Interviewer: The target is an SGNH hydrolase-type esterase domain-containing protein from Prevotella.

Target sequence: MKNKLLFYLILSITTLSIHAQGITYHGSKHYNIKVNQFNKEGSLPDNAIVMLGDSHSEYGNDWNRFFPNARMIFNRGIIGDDSRGIFKRLNQILPYKPSKIFFECGTNDLSHGWTVERTFQGVVNIIETIRKSCPQTKLYVQSLLPLNEKIGAWKLLKGKEDMIIQLNERLKNYCNSNNLVFIDLYHPLLGTNTKEMHHEYCRDGLHLTNKGYEVWANIIRNYINE

Starting minibinder: MTKEEMLEILEIIRENHDDNMSMVYMMIQELEREVKDDDDLSDEEKEESSKEIEELIKFVRKFDSNFKKELNKLIEKVLEKE

The two are predicted to dock like this:
């Protein structure tokens, strides 16, 4: 008699009503804590360098430790963040016109169930918003990192290495076609003849060791200094 | 209701569903992170929690897939009108 289509329609109408009431994107508990912390920290200086991204950026901690002459690197990574959450918090960064932004995003979009195409569009939306709002800011688009499921499996990322590779190719091509700097973090972090992150660089199948962050810092050193 | 009006409603339904599912997956991944990082859990307790999370993912993915499948069938029927 009544079928699952009616159930799904009712559920969708309820969801639409909540959305029409102006329900804001609701990040994780940690996301909200970090956003509030960044708000309290206030303005960024004109020469600020911003590390914008997810857990990969956040776990870099104080990025200044890798660059002896740089004292103006601000960590704006948030664990678990995706393109929707990063977009929602750009207003904490872009009004201050930082000199440089190093941006990585997309791994959590994939784990949150989005396709390569939708993830790519979300990441490009952030890139274009930065370019429009901050045309004098040097934007460095950083690739997604490899995984290593043998060291640790993240259930919502399992089997998604090929999606990461596809997304990196699309982002690389987009950046080249639009005169944007694309920084390949993916290949220098791989093990020999594999699609897996090198075991010395991989903490838990997804996140980097300290040695992994040293590789990342070495890759971007000249961009930080230019 | 016109064909165009039906398609517009169905597209709103799809977008809202995808947004809701993304937040559900985000909550599940937060739970997985909490289990992995919990120093008070034994290895056995972490393994049991891991199996529970896997079953939750299976359930949520089945719901998501079935919803999309039925929605796509209806969209195709609407597109075939005339």
């Amino acid at each position: 008699m009544k079928n699952k289509l009616l159930f799904y329609l009712i559920l969708s109408i309820t969801t639409l009503s909540i959305h029409a009431q102006g329900i804001t994107y609701h990040g994780s508990k940690h996301y909200n804590i970090k956003v509030n912390q960044f708000n309290k920290e206030g303005s960024l200086p004109d020469n600020a360098i911003v590390m914008l991204g997810d857990s990969h950026s956040e776990y870099g901690n104080d990025w200044n430790r890798f660059f002896p002459n740089a004292r103006m690197i601000f960590n704006r990574g948030i664990i678990g963040d995706d393109s929707r959450g990063i977009f929602k918090r750009l207003n904490q960064i872009l009004p201050y016109k930082p000199s440089k932004i190093f941006f990585e995003c997309g791994t959590n979009d994939l784990s949150h169930g989005w396709t390569v195409e939708r993830t790519f569009q979300g990441v490009v939306n952030i890139i274009e918003t930065i370019r429009k709002s901050c045309p004098q800011t040097k934007l460095y688009v950083q690739s997604l990192l490899p995984l290593n499921e043998k060291i640790g499996a993240w259930k919502l990322l399992k089997g998604k290495e090929d999606m990461i590779i596809q997304l990196n190719e699309r982002l690389k091509n987009y950046c080249n076609s639009n005169n944007l700097v694309f920084i390949d973090l993916y290949h220098p972090l791989l093990g020999t003849n594999t699609k897996e992150m090198h075991h010395e660089y991989c903490r838990d199948g997804l996140h980097l060791t300290n040695k992994g962050y040293e590789v990342w810092a070495n890759i971007i050193r000249n961009y930080i200094n230019e | 209701m016109t064909k165009e009006e039906m398609l517009e409603i169905l597209e709103i339904i799809r977008e809202n569903h995808d947004d809701n599912m993304s937040m559900v997956y985000m909550m599940i991944q937060e739970l997985e992170r909490e289990v992995k990082d919990d120093d008070d859990l034994s290895d056995e307790e972490k393994e049991e929690s891991s199996k529970e999370i896997e079953e939750l993912i299976k359930f949520v993915r089945k719901f998501d897939s079935n919803f999309k499948k039925e929605l796509n069938k209806l969209i195709e029927k609407v597109l075939e009108k005339e």

Every structure and outcome here is a computed prediction, with nothing measured in a lab.

The first candidate changes the binder with Ser22Ala, Met26Gln and Arg33Tyr. On the target, Ser22 hydrogen-bonds to Trp114, Met26 touches Tyr25 and His112, and Arg33 lies against Ile79 and Trp154. What happens?

Designer: Predicted binding is stronger, so this becomes the parent sequence. Ala22 still touches Trp114, and Gln26 hydrogen-bonds to the target's His26 backbone. Tyr33 keeps arginine's partners and adds a hydrogen bond to His207. Its ring plausibly suits those bulky neighbours, though the changes share the credit.

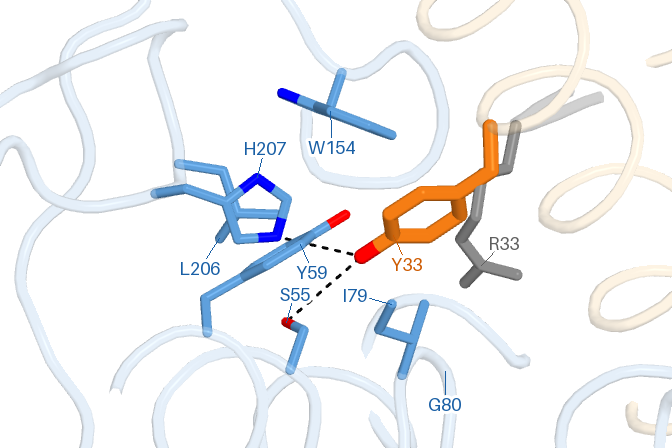
Arg33Tyr beside target Ile79, Trp154 and His207, with the old side chain gray, the new one orange and target residues blue. Throughout, dashed lines are the polar contacts of just the one model drawn; the description keeps to bonds found in a majority of the models.

Interviewer: What about Glu30Phe, Tyr33Gly, Lys36Glu and Glu54Lys? The old residues touch the target's Ser28, the Ile79 patch, Trp154 and Lys155, respectively.

Designer: That candidate is far less likely to bind, by the model, and has no reliable placement. Glycine probably costs packing and helix stability, while Lys54 may repel target Lys155.

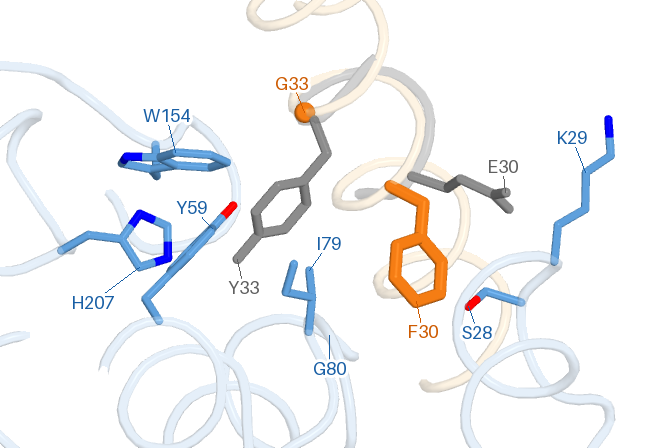
Tyr33Gly and Glu30Phe overlaid on the earlier pose, near target Trp154 and Ser28.

Interviewer: Take Met23Asp, Tyr25Leu, Lys36Ile and Asp37Phe. On the target, Met23 touches Tyr25 and His26, while binder Tyr25 meets His112, Gly113 and Leu156. Lys36 rests on Trp154, and Asp37 grazes Tyr59.

Designer: These are expected to help, and all carry forward into the parent sequence. The binder shifts, and Asp23 forms a salt bridge with target Arg84. Leu25 keeps His112 and Leu156, Ile36 covers Ala153 and Trp154, and Phe37 reaches Trp154, Arg203 and His207. Charge pairing and added nonpolar contact may both contribute.

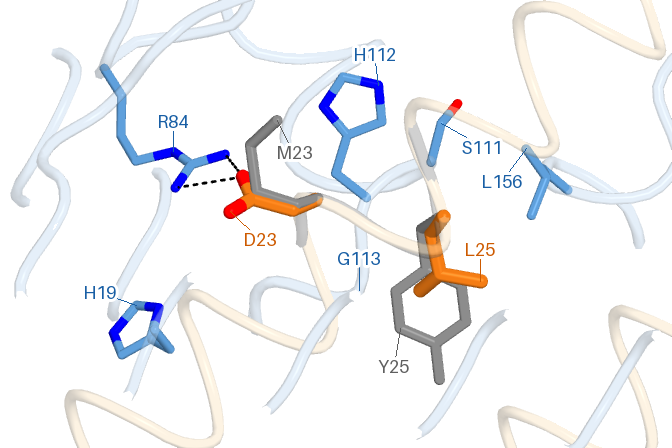
Tyr25Leu and Met23Asp near target His112, Leu156 and Arg84, with the old binder overlaid on the new pose.

Interviewer: And Leu25Met, Gln29Glu and Glu32Ile? Leu25 sits as described, and Gln29 hydrogen-bonds to target Asn108 and His112. Glu32 leans on Trp154 and bonds to the backbone of Lys155 and Leu156.

Designer: Predicted binding is much weaker. Met25 loses Leu156, and Glu29 trades Asn108 for Ser111. Ile32 touches only Leu156, and its side chain cannot hydrogen-bond. Disrupting this polar network is a likely cause.

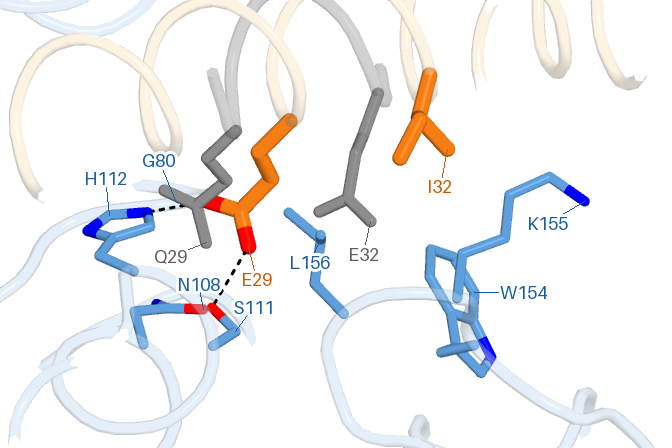
Gln29Glu and Glu32Ile among target Asn108, His112, Lys155 and Leu156.

Interviewer: Suppose we take Asn20Glu, Leu25Tyr, Glu32Asn and Tyr33Asp. Asn20 only brushes target Leu16, while the others hold the stretch from His112 to Trp154 and Leu156.

Designer: The model expects that to hurt badly. Tyr25 adds target Gly113, but Asn32 bonds only to Lys155 and Asp33 hardly reaches Trp154. Binder Gln29 also loses its hydrogen bonds. The shorter side chains at 32 and 33 probably cannot span the gap.

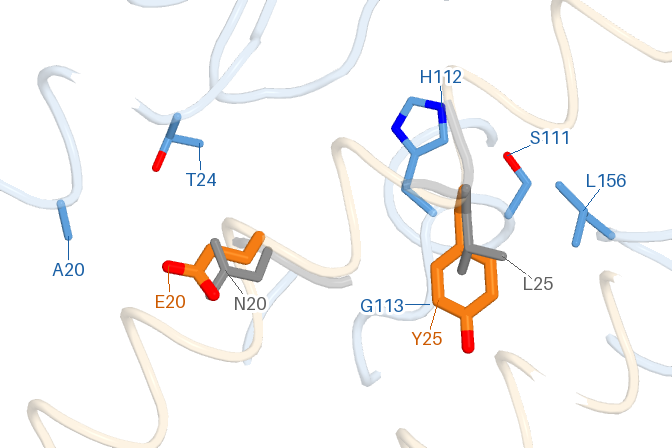
Leu25Tyr and Asn20Glu near target His112 and Ala20, with the old binder overlaid on the new pose.

Interviewer: How about Asp23Ser, Glu54Pro and Leu56Ile? Asp23 pairs with target Arg84, Glu54 pairs with Lys158, and Leu56 has no lasting contact.

Designer: Binding becomes far less likely in the model. Ser23 bonds to the target's Thr24 backbone and Pro54 touches Lys155, but both salt bridges disappear. That may explain it, and proline could also distort the second helix.

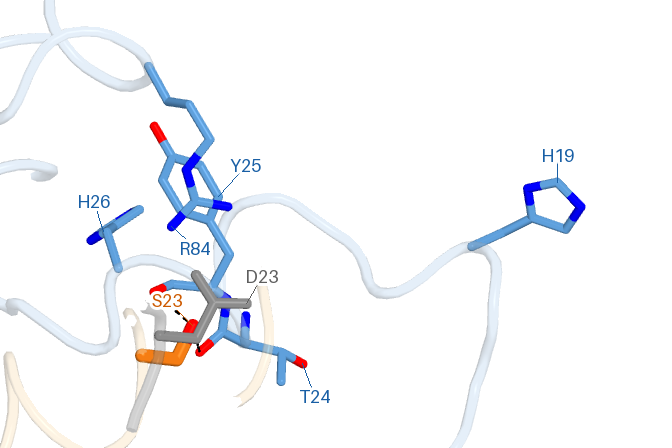
Asp23Ser near target Thr24 and Arg84.

Interviewer: Consider Glu15Asp, Leu25Met, Glu55Lys and Glu80Lys. Only Leu25 steadily touches the target, at His112 and Leu156.

Designer: Predicted binding is about the same, so the parent sequence stays. Met25 keeps only His112, and the others remain off the interface. Methionine appears tolerable, which points to positions 29 and 32 for its earlier candidate's decline.

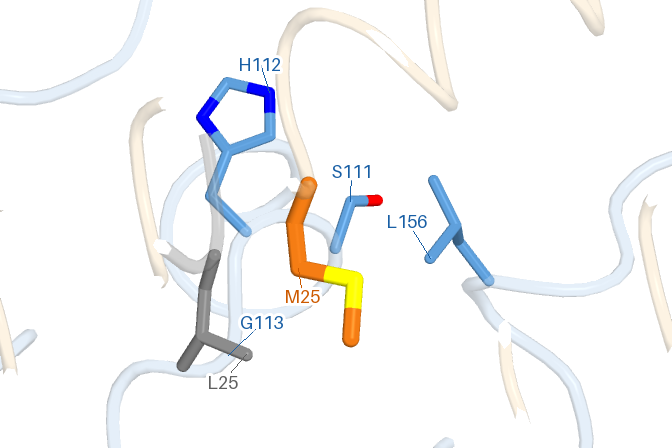
Leu25Met beside target His112 and Leu156.

Interviewer: What of Ile9Val, Asp19Phe, Asn20Gly and Leu25Phe? Ile9 makes no steady contact and Asn20 very little. Asp19 pairs with target Arg84, and Leu25 meets His112 and Leu156.

Designer: The prediction hardly moves, and nothing carries forward. Phe19 lies against target Ile23, Arg84 and Trp114, while Phe25 adds Gly113. The new packing may offset the lost salt bridge.

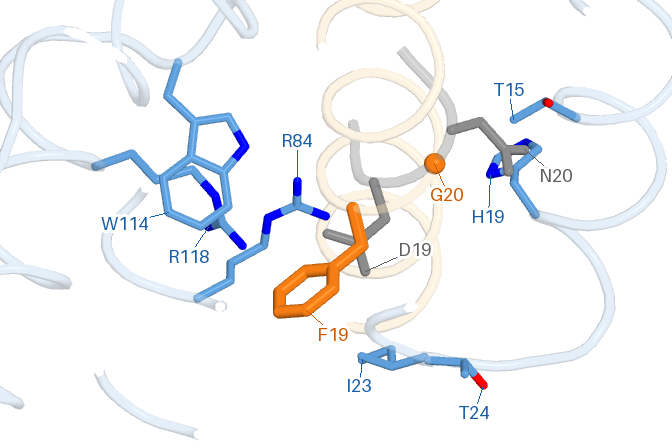
Asp19Phe and Asn20Gly near target Ile23, Arg84 and Trp114.

Interviewer: Now Glu32Gln, Glu52Ala and Ile57Val. Glu32 bonds to the target backbone at Lys155 and Leu156, Ile57 rests against those same residues, and Glu52 skims Met1.

Designer: Predicted binding is weaker. Gln32 keeps the Lys155 backbone bond but loses Leu156, and Val57 no longer reaches Lys155. Binder Phe37 also leaves His207. Even conservative changes seem to loosen this patch.

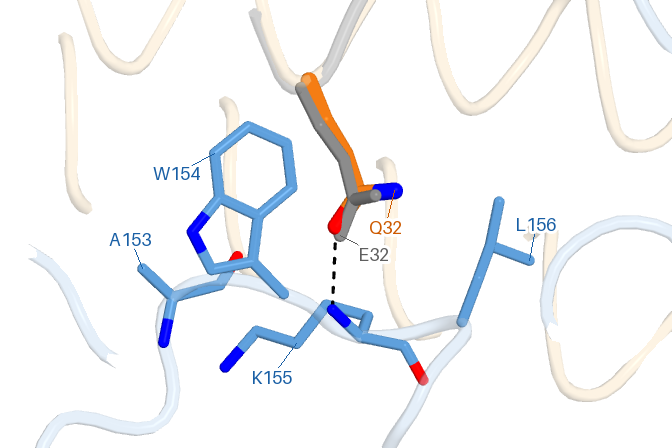
Glu32Gln beside target Trp154, Lys155 and Leu156.

Interviewer: And Gln26Asn, Tyr33Thr and Ile57Ala? On the target, Gln26 touches His112, Tyr33 spans Ile79, Trp154 and His207, and Ile57 meets Lys155 and Leu156.

Designer: Together they are expected to hurt greatly. Asn26 gains a hydrogen bond to His112, but Thr33 retains only Trp154 and Ala57 only Leu156. Binder Glu32 slips off Leu156 too. Smaller side chains probably leave the interface underfilled.

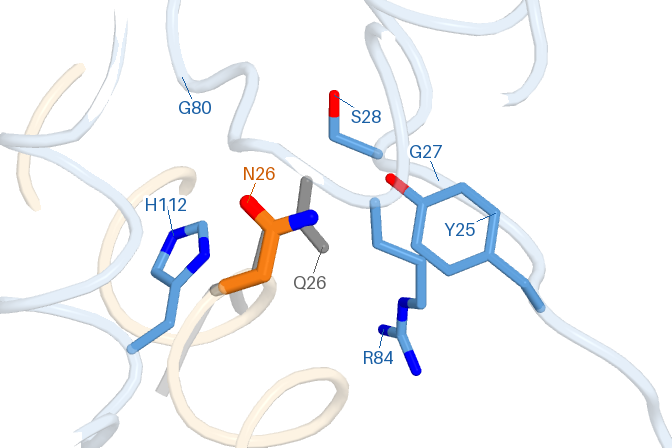
Gln26Asn beside target His112.

Interviewer: What about Gln26Ser, Glu52Asn and Ile57Thr? Gln26 lies on target His112, Glu52 is near Met1, and Ile57 is against Lys155 and Leu156.

Designer: This candidate is much less likely to bind, by the model. Ser26 still touches His112, but Thr57 loses Lys155. As the binder shifts, Glu32 parts from target Leu156 and Glu54 from Lys158. Shrinking position 57 is again a suspect, though it is never changed alone.

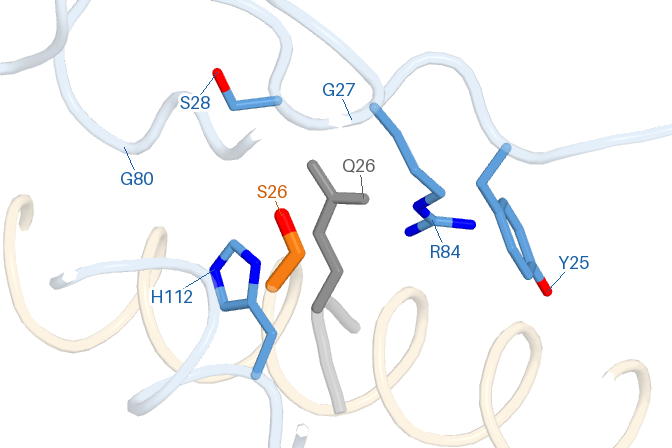
Gln26Ser beside target His112.

Interviewer: Take Leu25Phe, Tyr33Arg, Glu55Lys and Phe59Pro. Leu25 contacts target His112 and Leu156, and Tyr33 contacts Ile79, Trp154 and His207. The others have no regular partner.

Designer: Predicted binding is essentially unchanged, leaving the parent sequence in place. Phe25 adds Gly113, and Arg33 keeps Ile79 and Trp154. Both Arg33 and Phe37 miss His207, while binder Glu47 gains a salt bridge to Lys155. Reach may matter more than a ring at 33. The contacts don't explain why proline is tolerated.

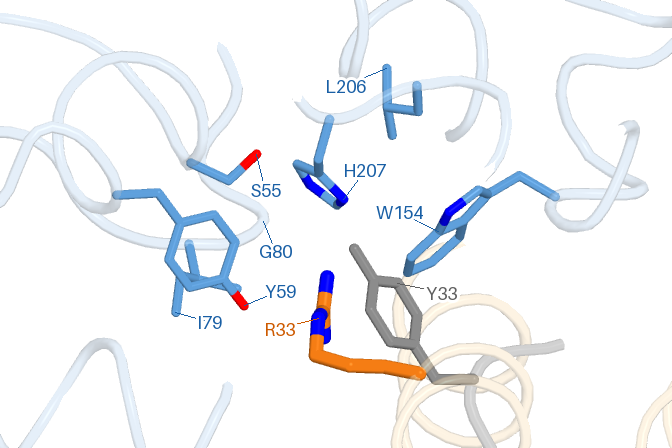
Tyr33Arg among target Ile79, Trp154 and His207.

Interviewer: How do Asn16Ser, Met21Phe and Gln26Asn fare? Asn16 has no steady partner, Met21 grazes target His112, and Gln26 rests against it.

Designer: The model sees little difference, so they are not kept. Ser16 brushes target His19, Phe21 makes no lasting contact, and Asn26 hydrogen-bonds to His112. That suggests Tyr33Thr and Ile57Ala drove the earlier drop involving Asn26.

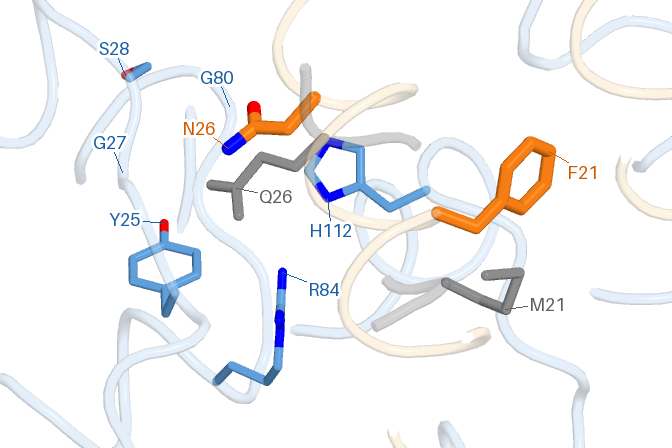
Gln26Asn and Met21Phe near target His112.

Interviewer: Consider Asn16Trp, Asp23Leu, Glu32Asp and Phe37Leu. Asn16 is off the interface, and Asp23 pairs with target Arg84. Glu32 bonds to the Lys155 and Leu156 backbone, and Phe37 covers Trp154, Arg203 and His207.

Designer: Predicted binding is far weaker. Trp16 finds target Thr24 and Asp32 pairs with Lys155, but the backbone bonds vanish. Leu23 loses Arg84, and Leu37 has no steady contact. The gains apparently cannot cover so many losses.

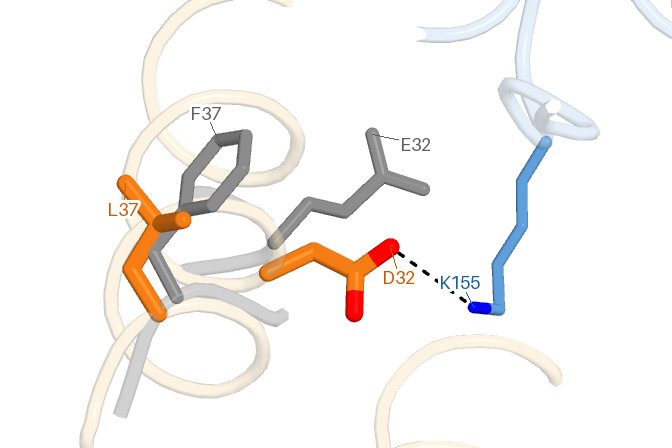
Glu32Asp and Phe37Leu with target Lys155, the old binder overlaid on the new pose.

Interviewer: And Ala22Leu, Gln29Ser and Glu30Leu? Ala22 nestles against target His112 and Trp114, Gln29 bonds to Asn108 and His112, and Glu30 touches Ser28.

Designer: They are expected to hurt severely, and the model cannot place the binder with confidence. Leucine may crowd position 22, and serine is probably too short to replace glutamine's bonds.

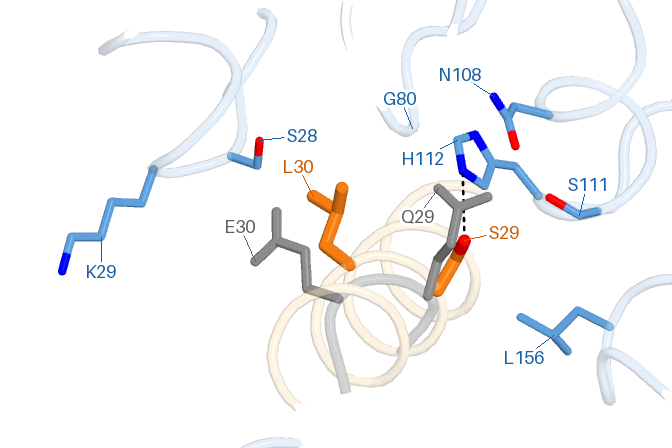
Gln29Ser and Glu30Leu near target Asn108, His112 and Ser28.

Interviewer: Which design comes out best, and what does this target want?

Designer: The third candidate, combining Ser22Ala, Met26Gln and Arg33Tyr with Met23Asp, Tyr25Leu, Lys36Ile and Asp37Phe. Its interface is confidently modelled, and its predicted binding is stronger than the starting design's.

Best sequence: MTKEEMLEILEIIRENHDDNMADVLQMIQELEYEVIFDDDLSDEEKEESSKEIEELIKFVRKFDSNFKKELNKLIEKVLEKE

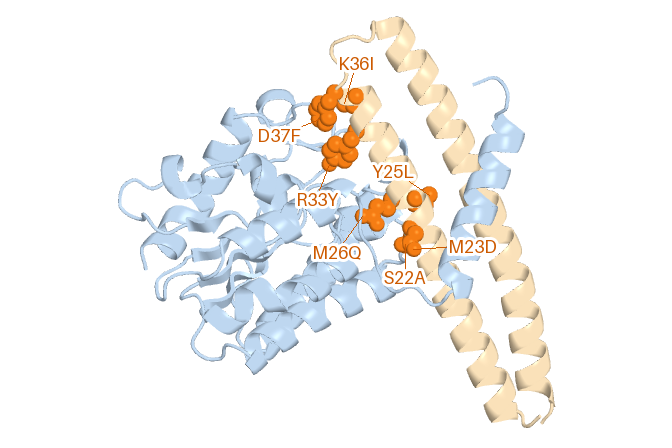
The whole final complex, with the target pale blue, the binder pale orange and side chains that differ from the start as orange spheres.

Designer: Since changes come in groups, individual preferences are inferences. The predictions favor bulky side chains around target Trp154: tyrosine or arginine at binder position 33, isoleucine at 36 and phenylalanine at 37. They favor Gln29 bonding to target Asn108 and His112, Glu32 bonding to the Lys155 and Leu156 backbone, and Ile57 packing alongside. Acidic residues at 23 and 54 suit target Arg84 and Lys158, and a small residue at 22 fits beside Trp114.

There is more freedom at binder position 25, which accepts leucine, methionine or phenylalanine, at 26, which accepts glutamine or asparagine, and at 19, which accepts aspartate or phenylalanine. The predictions argue against replacing Gln29 or Glu32, shrinking 33, 37 or 57, or removing the acids at 23 and 54.